Substitutions in a nanobody against a YtkA-like domain

The target is a YtkA-like domain-containing protein from Anaerolineae.

Target sequence: MRVKKSTGWRLGFVATLLLSLGLVTACRSAETEAQPLPEIQTELLVRAPDGPLPVNKSIEVRSRTDASAGVSHVDLYVTLPDNQEVLVRSDAAAFQQKSFTASQTFTPKQVGHYIIKVVGYNLQGKSYSSNAIGFDVQVPPS

Starting nanobody, numbered sequentially rather than by an antibody scheme: QVQLQESGGGLVQPGGSLRLSCAASGTAPFKFMSGWYRQAPGKERELVASINQDGKTNYAESVEGRFTISRDNVKNTLYLQMNSLKPEDTAMYYCRDFSRNSWGQGTQVTVSS

This is the structural model for those sequences.
Amino acid sequence: MRVKKSTGWRLGFVATLLLSLGLVTACRSAETEAQPLPEIQTELLVRAPDGPLPVNKSIEVRSRTDASAGVSHVDLYVTLPDNQEVLVRSDAAAFQQKSFTASQTFTPKQVGHYIIKVVGYNLQGKSYSSNAIGFDVQVPPS
Amino acid sequence: QVQLQESGGGLVQPGGSLRLSCAASGTAPFKFMSGWYRQAPGKERELVASINQDGKTNYAESVEGRFTISRDNVKNTLYLQMNSLKPEDTAMYYCRDFSRNSWGQGTQVTVSS
Repeated sequence: MRVKKSTGWRLGFVATLLLSLGLVTACRSAETEAQPLPEIQTELLVRAPDGPLPVNKSIEVRSRTDASAGVSHVDLYVTLPDNQEVLVRSDAAAFQQKSFTASQTFTPKQVGHYIIKVVGYNLQGKSYSSNAIGFDVQVPPS
Repeated sequence: QVQLQESGGGLVQPGGSLRLSCAASGTAPFKFMSGWYRQAPGKERELVASINQDGKTNYAESVEGRFTISRDNVKNTLYLQMNSLKPEDTAMYYCRDFSRNSWGQGTQVTVSS
């Protein structure tokens, strides 16, 4: 009669199952609670420069947009030294992307003070303006 | 200041085709991001196709392979070619020039047998 002695190992097997349940619970906890995405949020991934930037040299502006319904595109806006705000370019995410990191460039053609921001759009047409960064542009010193 | 006028909507049978046009007047229309939205009764307006300054296009999954957005910068016109139309495509269709924050008045597309 060997089968009844293997019943005694049930407590060890149950303890193993409890440890396995603990791991499953921890894994389920990690899997069951995804961080909610905002309806739309855009932030710059660049910092204000320590000093003036050279005129006629390309500047890279990186940003991240998150949107629960999906990211449509991002618009790079630049406020020129005459205080005119202009759209420089628009760049689309893939329709399935809910988080989009963009790299957008522009080349300042005037000396003076500039402000940049990025506006992100979701697939429903809602928008969010990033923080703004100001900087000066000068002719490089000789 | 850009004014947008959609045309080309109508009643069509399932499997049919329509070409929507969006004529623009004003300064520098469709220079950057522009697109077509649709709104079905009781639903939120949704982007279905977009095109940017480089001519890069993007499509909602529900229309990819069936719809084609294009732009004619000489005629200042945005197009949406809609093929293999389904009843689910029934909606008011709007064009948008994002940089001008401009919308057209819409053109109705009805797909019904």

All structures and changes in binding described here are computed predictions, and none has been confirmed by measurement.

The first mutant combines F32H in CDR1 with D54F in CDR2, and the result is a large predicted loss. In the starting nanobody, F32 lies against target strand residues L87, V88 and R89, while D54 forms a salt bridge with target R89 and sits near the like charge of target D91. The mutant cannot be placed reliably on the target. Making a packing ring more polar and replacing a charge with a bulky ring could each do harm, and this pair does not separate the two. The starting design remains the running best.

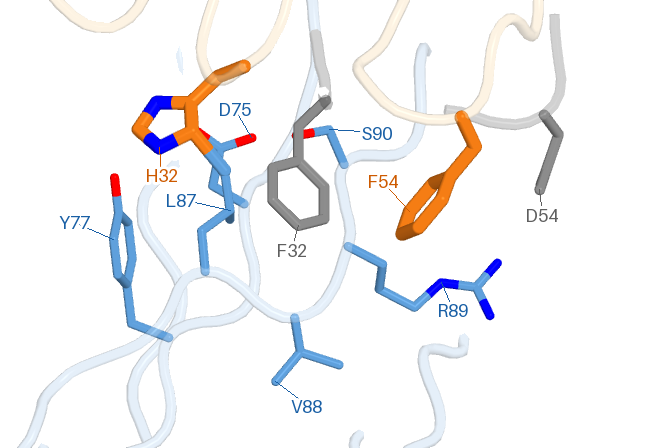
F32H and D54F near target L87, V88, R89 and S90, with old side chains in gray, new ones in orange and target residues in blue. Throughout, dashed lines are the polar contacts of just the one model drawn; the text follows the consensus of the predictions, so the two can differ.

N52P with Q53Y, both in CDR2, is strongly disfavored by the calculation. Binder N52 and Q53 each make a hydrogen bond to the backbone of target S90, and Q53 also rests against target R89 and S90. No dependable binding mode emerges for the mutant. Proline cannot donate a hydrogen bond and restricts the loop, while tyrosine is bulkier than glutamine, so either may upset the fit against this strand. Neither is kept.

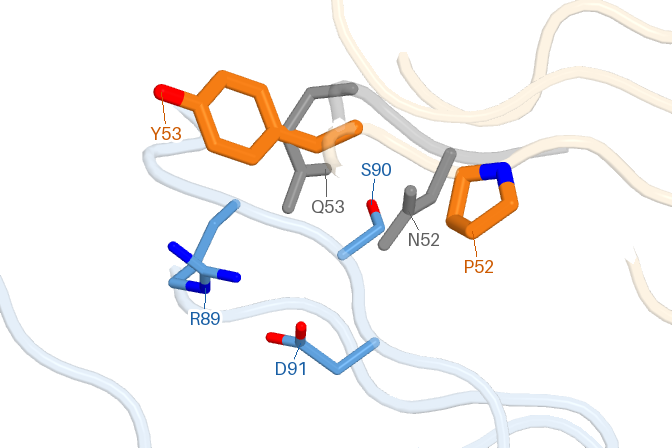
N52P and Q53Y near target R89, S90 and D91, with the mutant laid onto the earlier design's pose.

G55D, also in CDR2, gives a predicted gain. Neither the glycine nor the aspartate makes lasting contact with the target, so no direct interaction explains it. The change appears elsewhere, as binder M33 gains a backbone hydrogen bond to target S90. Replacing a flexible glycine may help settle the neighboring loops, although that is only an inference. This mutant becomes the running best.

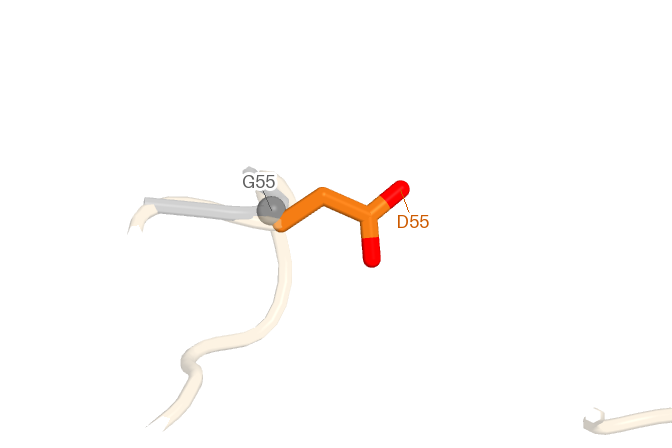
G55D, with no target residue close enough to be drawn.

With Y59E in CDR2 and F98Y in CDR3, computed binding goes down. Binder position 59 only grazes target F95, whether it holds tyrosine or glutamate, and the ring at binder position 98 lies against target H73 and Y121 both before and after. These contacts do not account for the loss, and neither substitution can be singled out. The running best is unchanged.

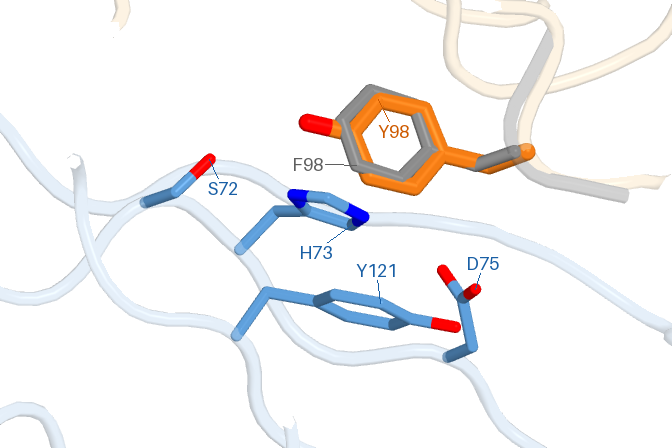
F98Y near target S72, H73, D75 and Y121.

M33L in CDR1, paired with S50G in CDR2, is predicted to weaken binding greatly. Binder M33 reaches target H73, S90, D91 and A92. Leucine keeps the packing with all but D91 and loses the backbone hydrogen bond to S90, while glycine at binder position 50 gives up a faint contact with target A92.

The effects also reach the framework. Binder Y37 leaves target G125, and binder L47 loses both its packing on target F95 and its backbone hydrogen bond with target L123. A new hydrogen bond from binder N52 to target D91 apparently does not compensate. The pair seems to shift how the nanobody sits, and it is dropped.

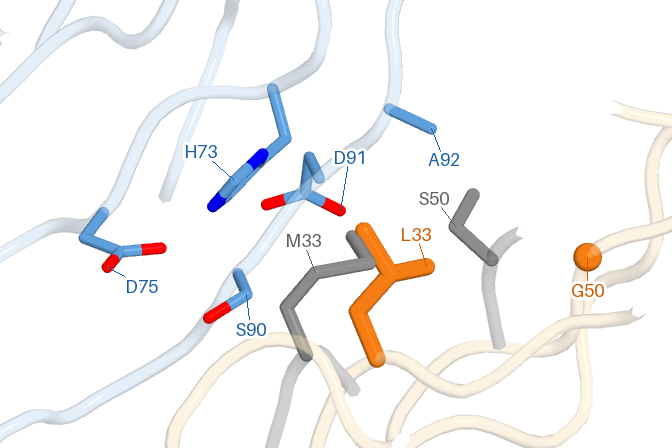
M33L and S50G near target H73, S90, D91 and A92.

The next mutant carries F32H and M33F, side by side in CDR1, and is predicted to strengthen binding. Binder H32 still packs against target L87 and R89, giving up V88 but adding a hydrogen bond to the L87 backbone. Binder F33 has a narrower footprint than methionine, touching only target H73, and the backbone bond to target S90 is not seen in this model.

A polar ring can suit an exposed strand edge, and phenylalanine is a natural partner for a histidine ring, but the credit cannot be divided. Since histidine is accepted here, D54F becomes the likelier culprit in the first mutant, although the surrounding sequence differs. Both substitutions enter the running best.

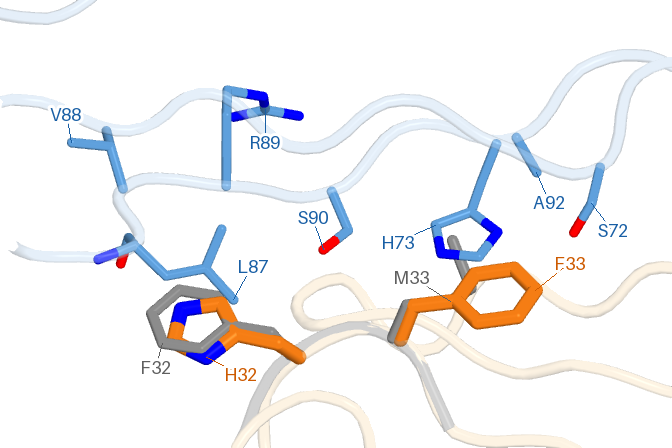
F32H and M33F near target H73, L87, V88, R89, S90 and A92.

F33N with N52H brings a large predicted loss. In the running best, binder F33 leans on target H73 and binder N52 bonds to the backbone of target S90. The mutant has no trustworthy modelled position on the target. Asparagine removes a broad nonpolar surface, and histidine may be too bulky so near the strand, but either explanation is tentative. The pair is discarded.

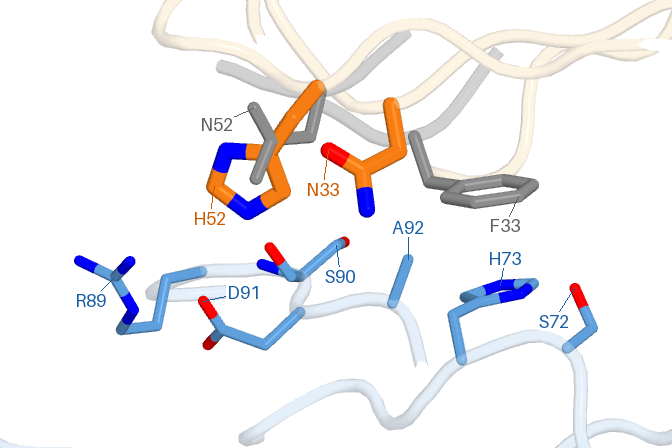
F33N and N52H near target H73, R89, S90, D91 and A92, with the mutant laid onto the earlier design's pose.

H32Y together with F98Y is favored by the calculation. Binder Y32 keeps the hydrogen bond to the backbone of target L87 and covers target L87, V88 and R89, combining the packing of phenylalanine with the polar contact of histidine. Binder Y98 now lies on target L87, where F98 lay on target H73 and Y121, so both tyrosines gather around one leucine.

F98Y appeared earlier in a disfavored mutant, with a different partner and different contacts. A substitution therefore should not be judged from a single pairing. Both tyrosines are carried into the new running best.

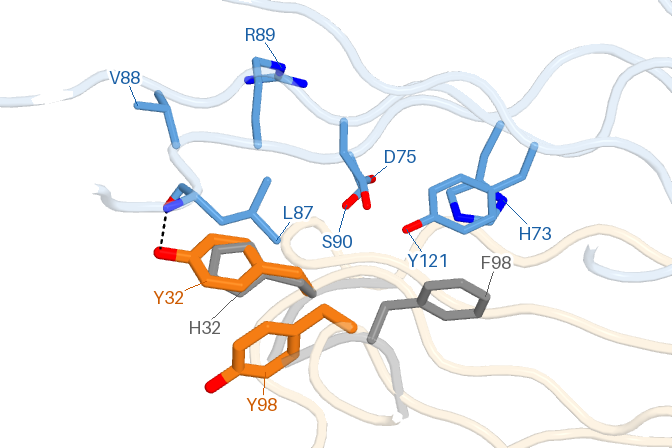
H32Y and F98Y near target H73, L87, V88, R89 and Y121.

N52T alone is predicted to be helpful. At this CDR2 position, asparagine makes a hydrogen bond to the backbone of target S90, whereas threonine packs against that residue. Two other polar contacts disappear: the salt bridge from binder D54 to target R89, and the hydrogen bond from binder N58 to the backbone of target A93.

The contacts alone do not explain the gain. A compact side chain may fit better beside the strand, and exposed polar interactions can be worth little when water competes for them. T52 joins the running best.

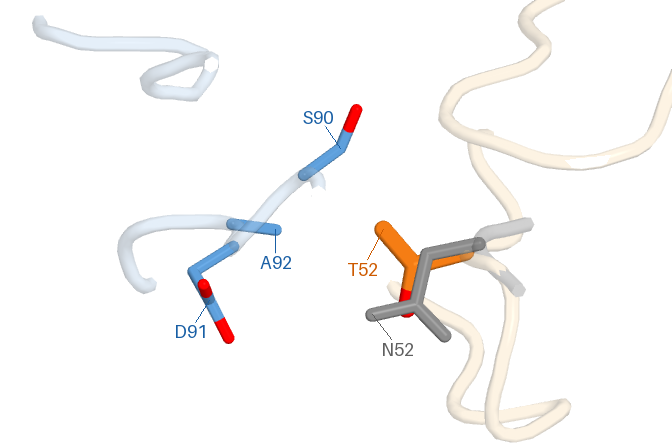
N52T near target S90, D91 and A92.

R96Y in CDR3 is predicted to be harmless, with computed binding about the same. Binder R96 donates a hydrogen bond to the backbone of target G125. Tyrosine loses this bond and just brushes target Y121, while framework residue Y37 gains packing against target Q124. Either the changes offset each other or the arginine's bond matters little. With no advantage to the substitution, the running best keeps R96.

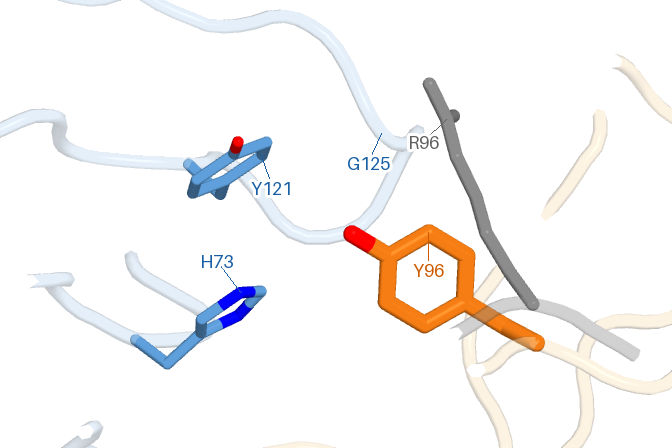
R96Y near target H73, Y121 and G125.

Computed binding goes down with S99G and R100T, farther along CDR3. Neither original residue holds a steady contact with the target, and of the replacements only G99 comes within reach, lightly touching target L87. Their neighbors rearrange, however. Binder Y98 moves from target L87 to H73, and binder T52 loses its packing on target S90. In exchange, binder F33 reaches target A92 and binder N58 regains its bond to the target A93 backbone.

Residues without contacts of their own may still hold a loop in shape, and a glycine could loosen that support. The running best retains S99 and R100.

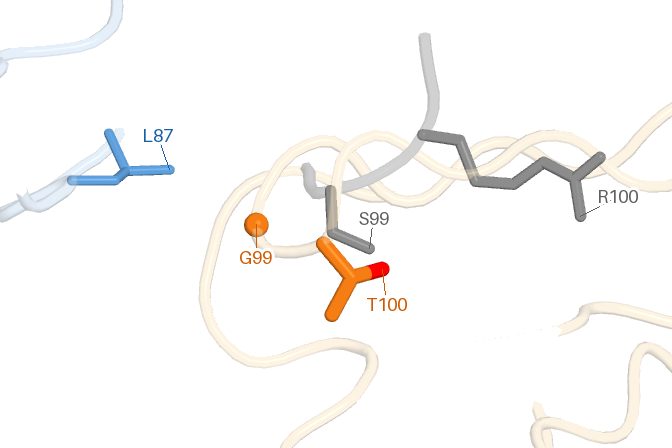
S99G and R100T near target L87, with the old binder laid onto the new pose.

The single substitution N58L in CDR2 is predicted to be very harmful. Binder N58 packs against F95 in a target loop, while leucine makes only glancing contact with target A92, A93 and F95. A nonpolar side chain might seem a good match for alanines and a phenylalanine, but the flat amide probably fits this space better than a branched hydrocarbon. It can also interact with the loop backbone, as it does in some of the other models. N58 stays.

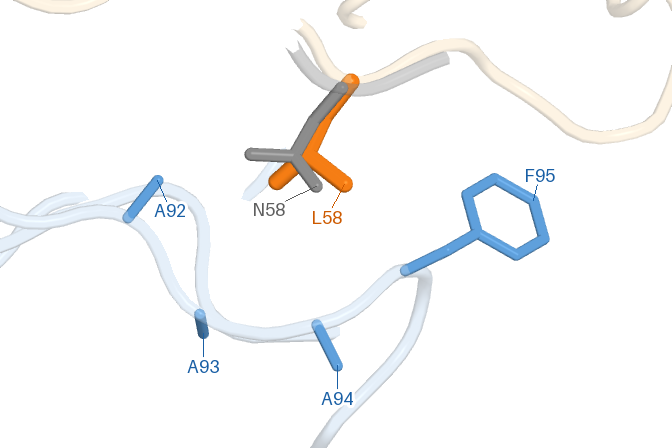
N58L near target A92, A93, A94 and F95.

F33I in CDR1 with Y98Q in CDR3 is predicted to weaken binding sharply. In the running best, binder F33 packs on target H73 and again shows the backbone hydrogen bond to target S90, while binder Y98 covers target L87. With both rings removed, the calculation finds no convincing arrangement of the two proteins. Broad side chains may be needed over these strands, though the pair does not show which ring matters more. Both rings are retained.

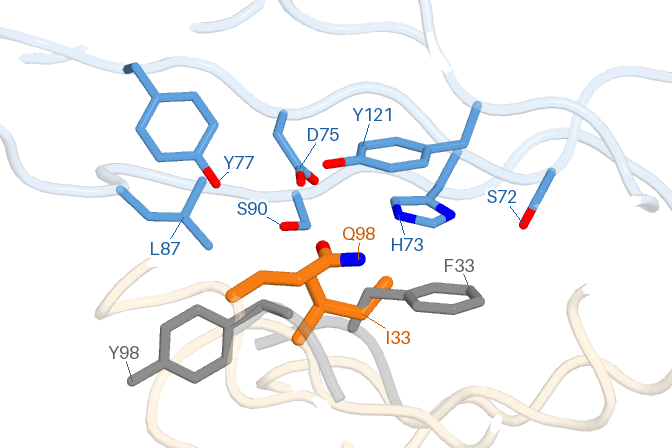
F33I and Y98Q near target H73, Y77, L87, S90 and Y121.

Y59F in CDR2 with R96D in CDR3 produces a large predicted loss. The nanobody adopts a different pose, in which binder position 59 loses its slight contact with target F95. Binder D96 packs against target K109 and forms a salt bridge with it, replacing the arginine's bond to target G125.

That salt bridge belongs to another binding mode and is no sign of improvement. Because tyrosine is tolerated at binder position 96, losing the arginine's bond is unlikely to be the whole cause. The negative charge may be responsible, or Y59F may contribute. The running best stands.

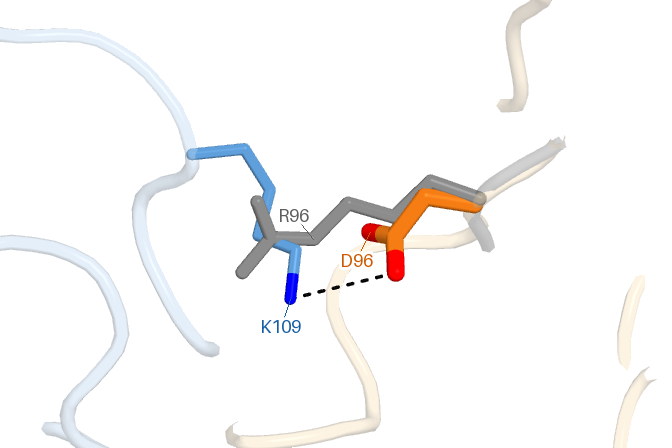
R96D near target K109, with the old binder laid onto the new pose.

Y32F in CDR1 leaves computed binding essentially unchanged. Phenylalanine keeps the packing against target L87, V88 and R89 but, lacking a hydroxyl, loses the hydrogen bond to the L87 backbone. This suggests that the ring does most of the work and the bond adds little. The running best keeps Y32.

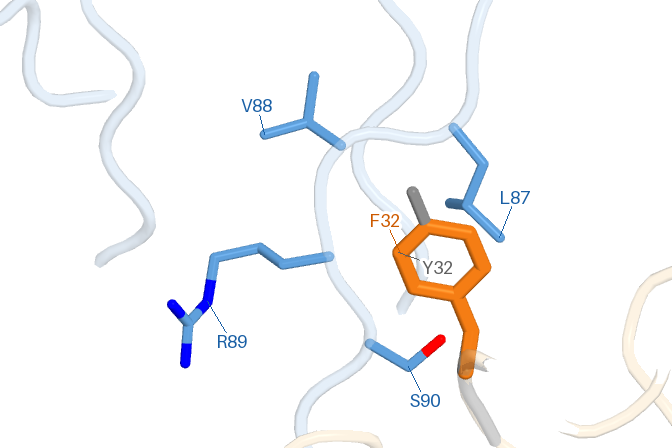
Y32F near target L87, V88, R89 and S90.

The best design overall carries F32Y, M33F, N52T, G55D and F98Y. It has a confidently modelled interface and a large predicted gain over the starting nanobody.

Best design: QVQLQESGGGLVQPGGSLRLSCAASGTAPFKYFSGWYRQAPGKERELVASITQDDKTNYAESVEGRFTISRDNVKNTLYLQMNSLKPEDTAMYYCRDYSRNSWGQGTQVTVSS

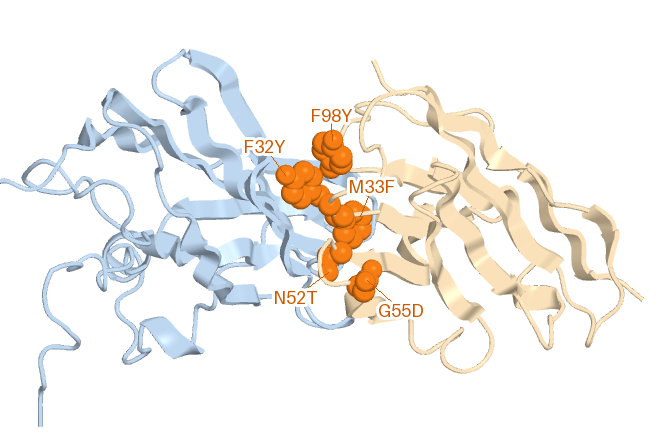
The whole final complex, with the target in pale blue, the binder in pale orange and the side chains that differ from the start as orange spheres.

For this target, the predictions favor aromatic coverage of the strand surface. Binder position 32 takes tyrosine or phenylalanine about equally well against target L87, V88 and R89. Binder F33 on target H73 and binder Y98 on target L87 complete the patch, although each was introduced only as part of a pair. Beside target S90, the favored arrangement is a compact threonine at binder position 52, with Q53 and the F33 backbone supplying hydrogen bonds. Aspartate is preferred to glycine at binder position 55, despite making no steady contact.

The target loops are met by binder N58 and A60 at target F95, binder L47 at target F95 and L123, and binder E44 at target Q124. Of these binder residues only N58 was varied, and its amide is strongly preferred to leucine. Binder position 96 accepts arginine or tyrosine.

The clearest substitution to avoid is N58L. On the weaker evidence of paired substitutions, the predictions also discourage leucine, isoleucine or asparagine at binder position 33, proline or histidine at 52, phenylalanine at 54, aspartate at 96 and glutamine at 98. Replacing binder Y59, or introducing glycine at 50 or 99, calls for similar caution. Overall, close fit against the target's strands and loops appears to count for more than any added hydrogen bond or salt bridge.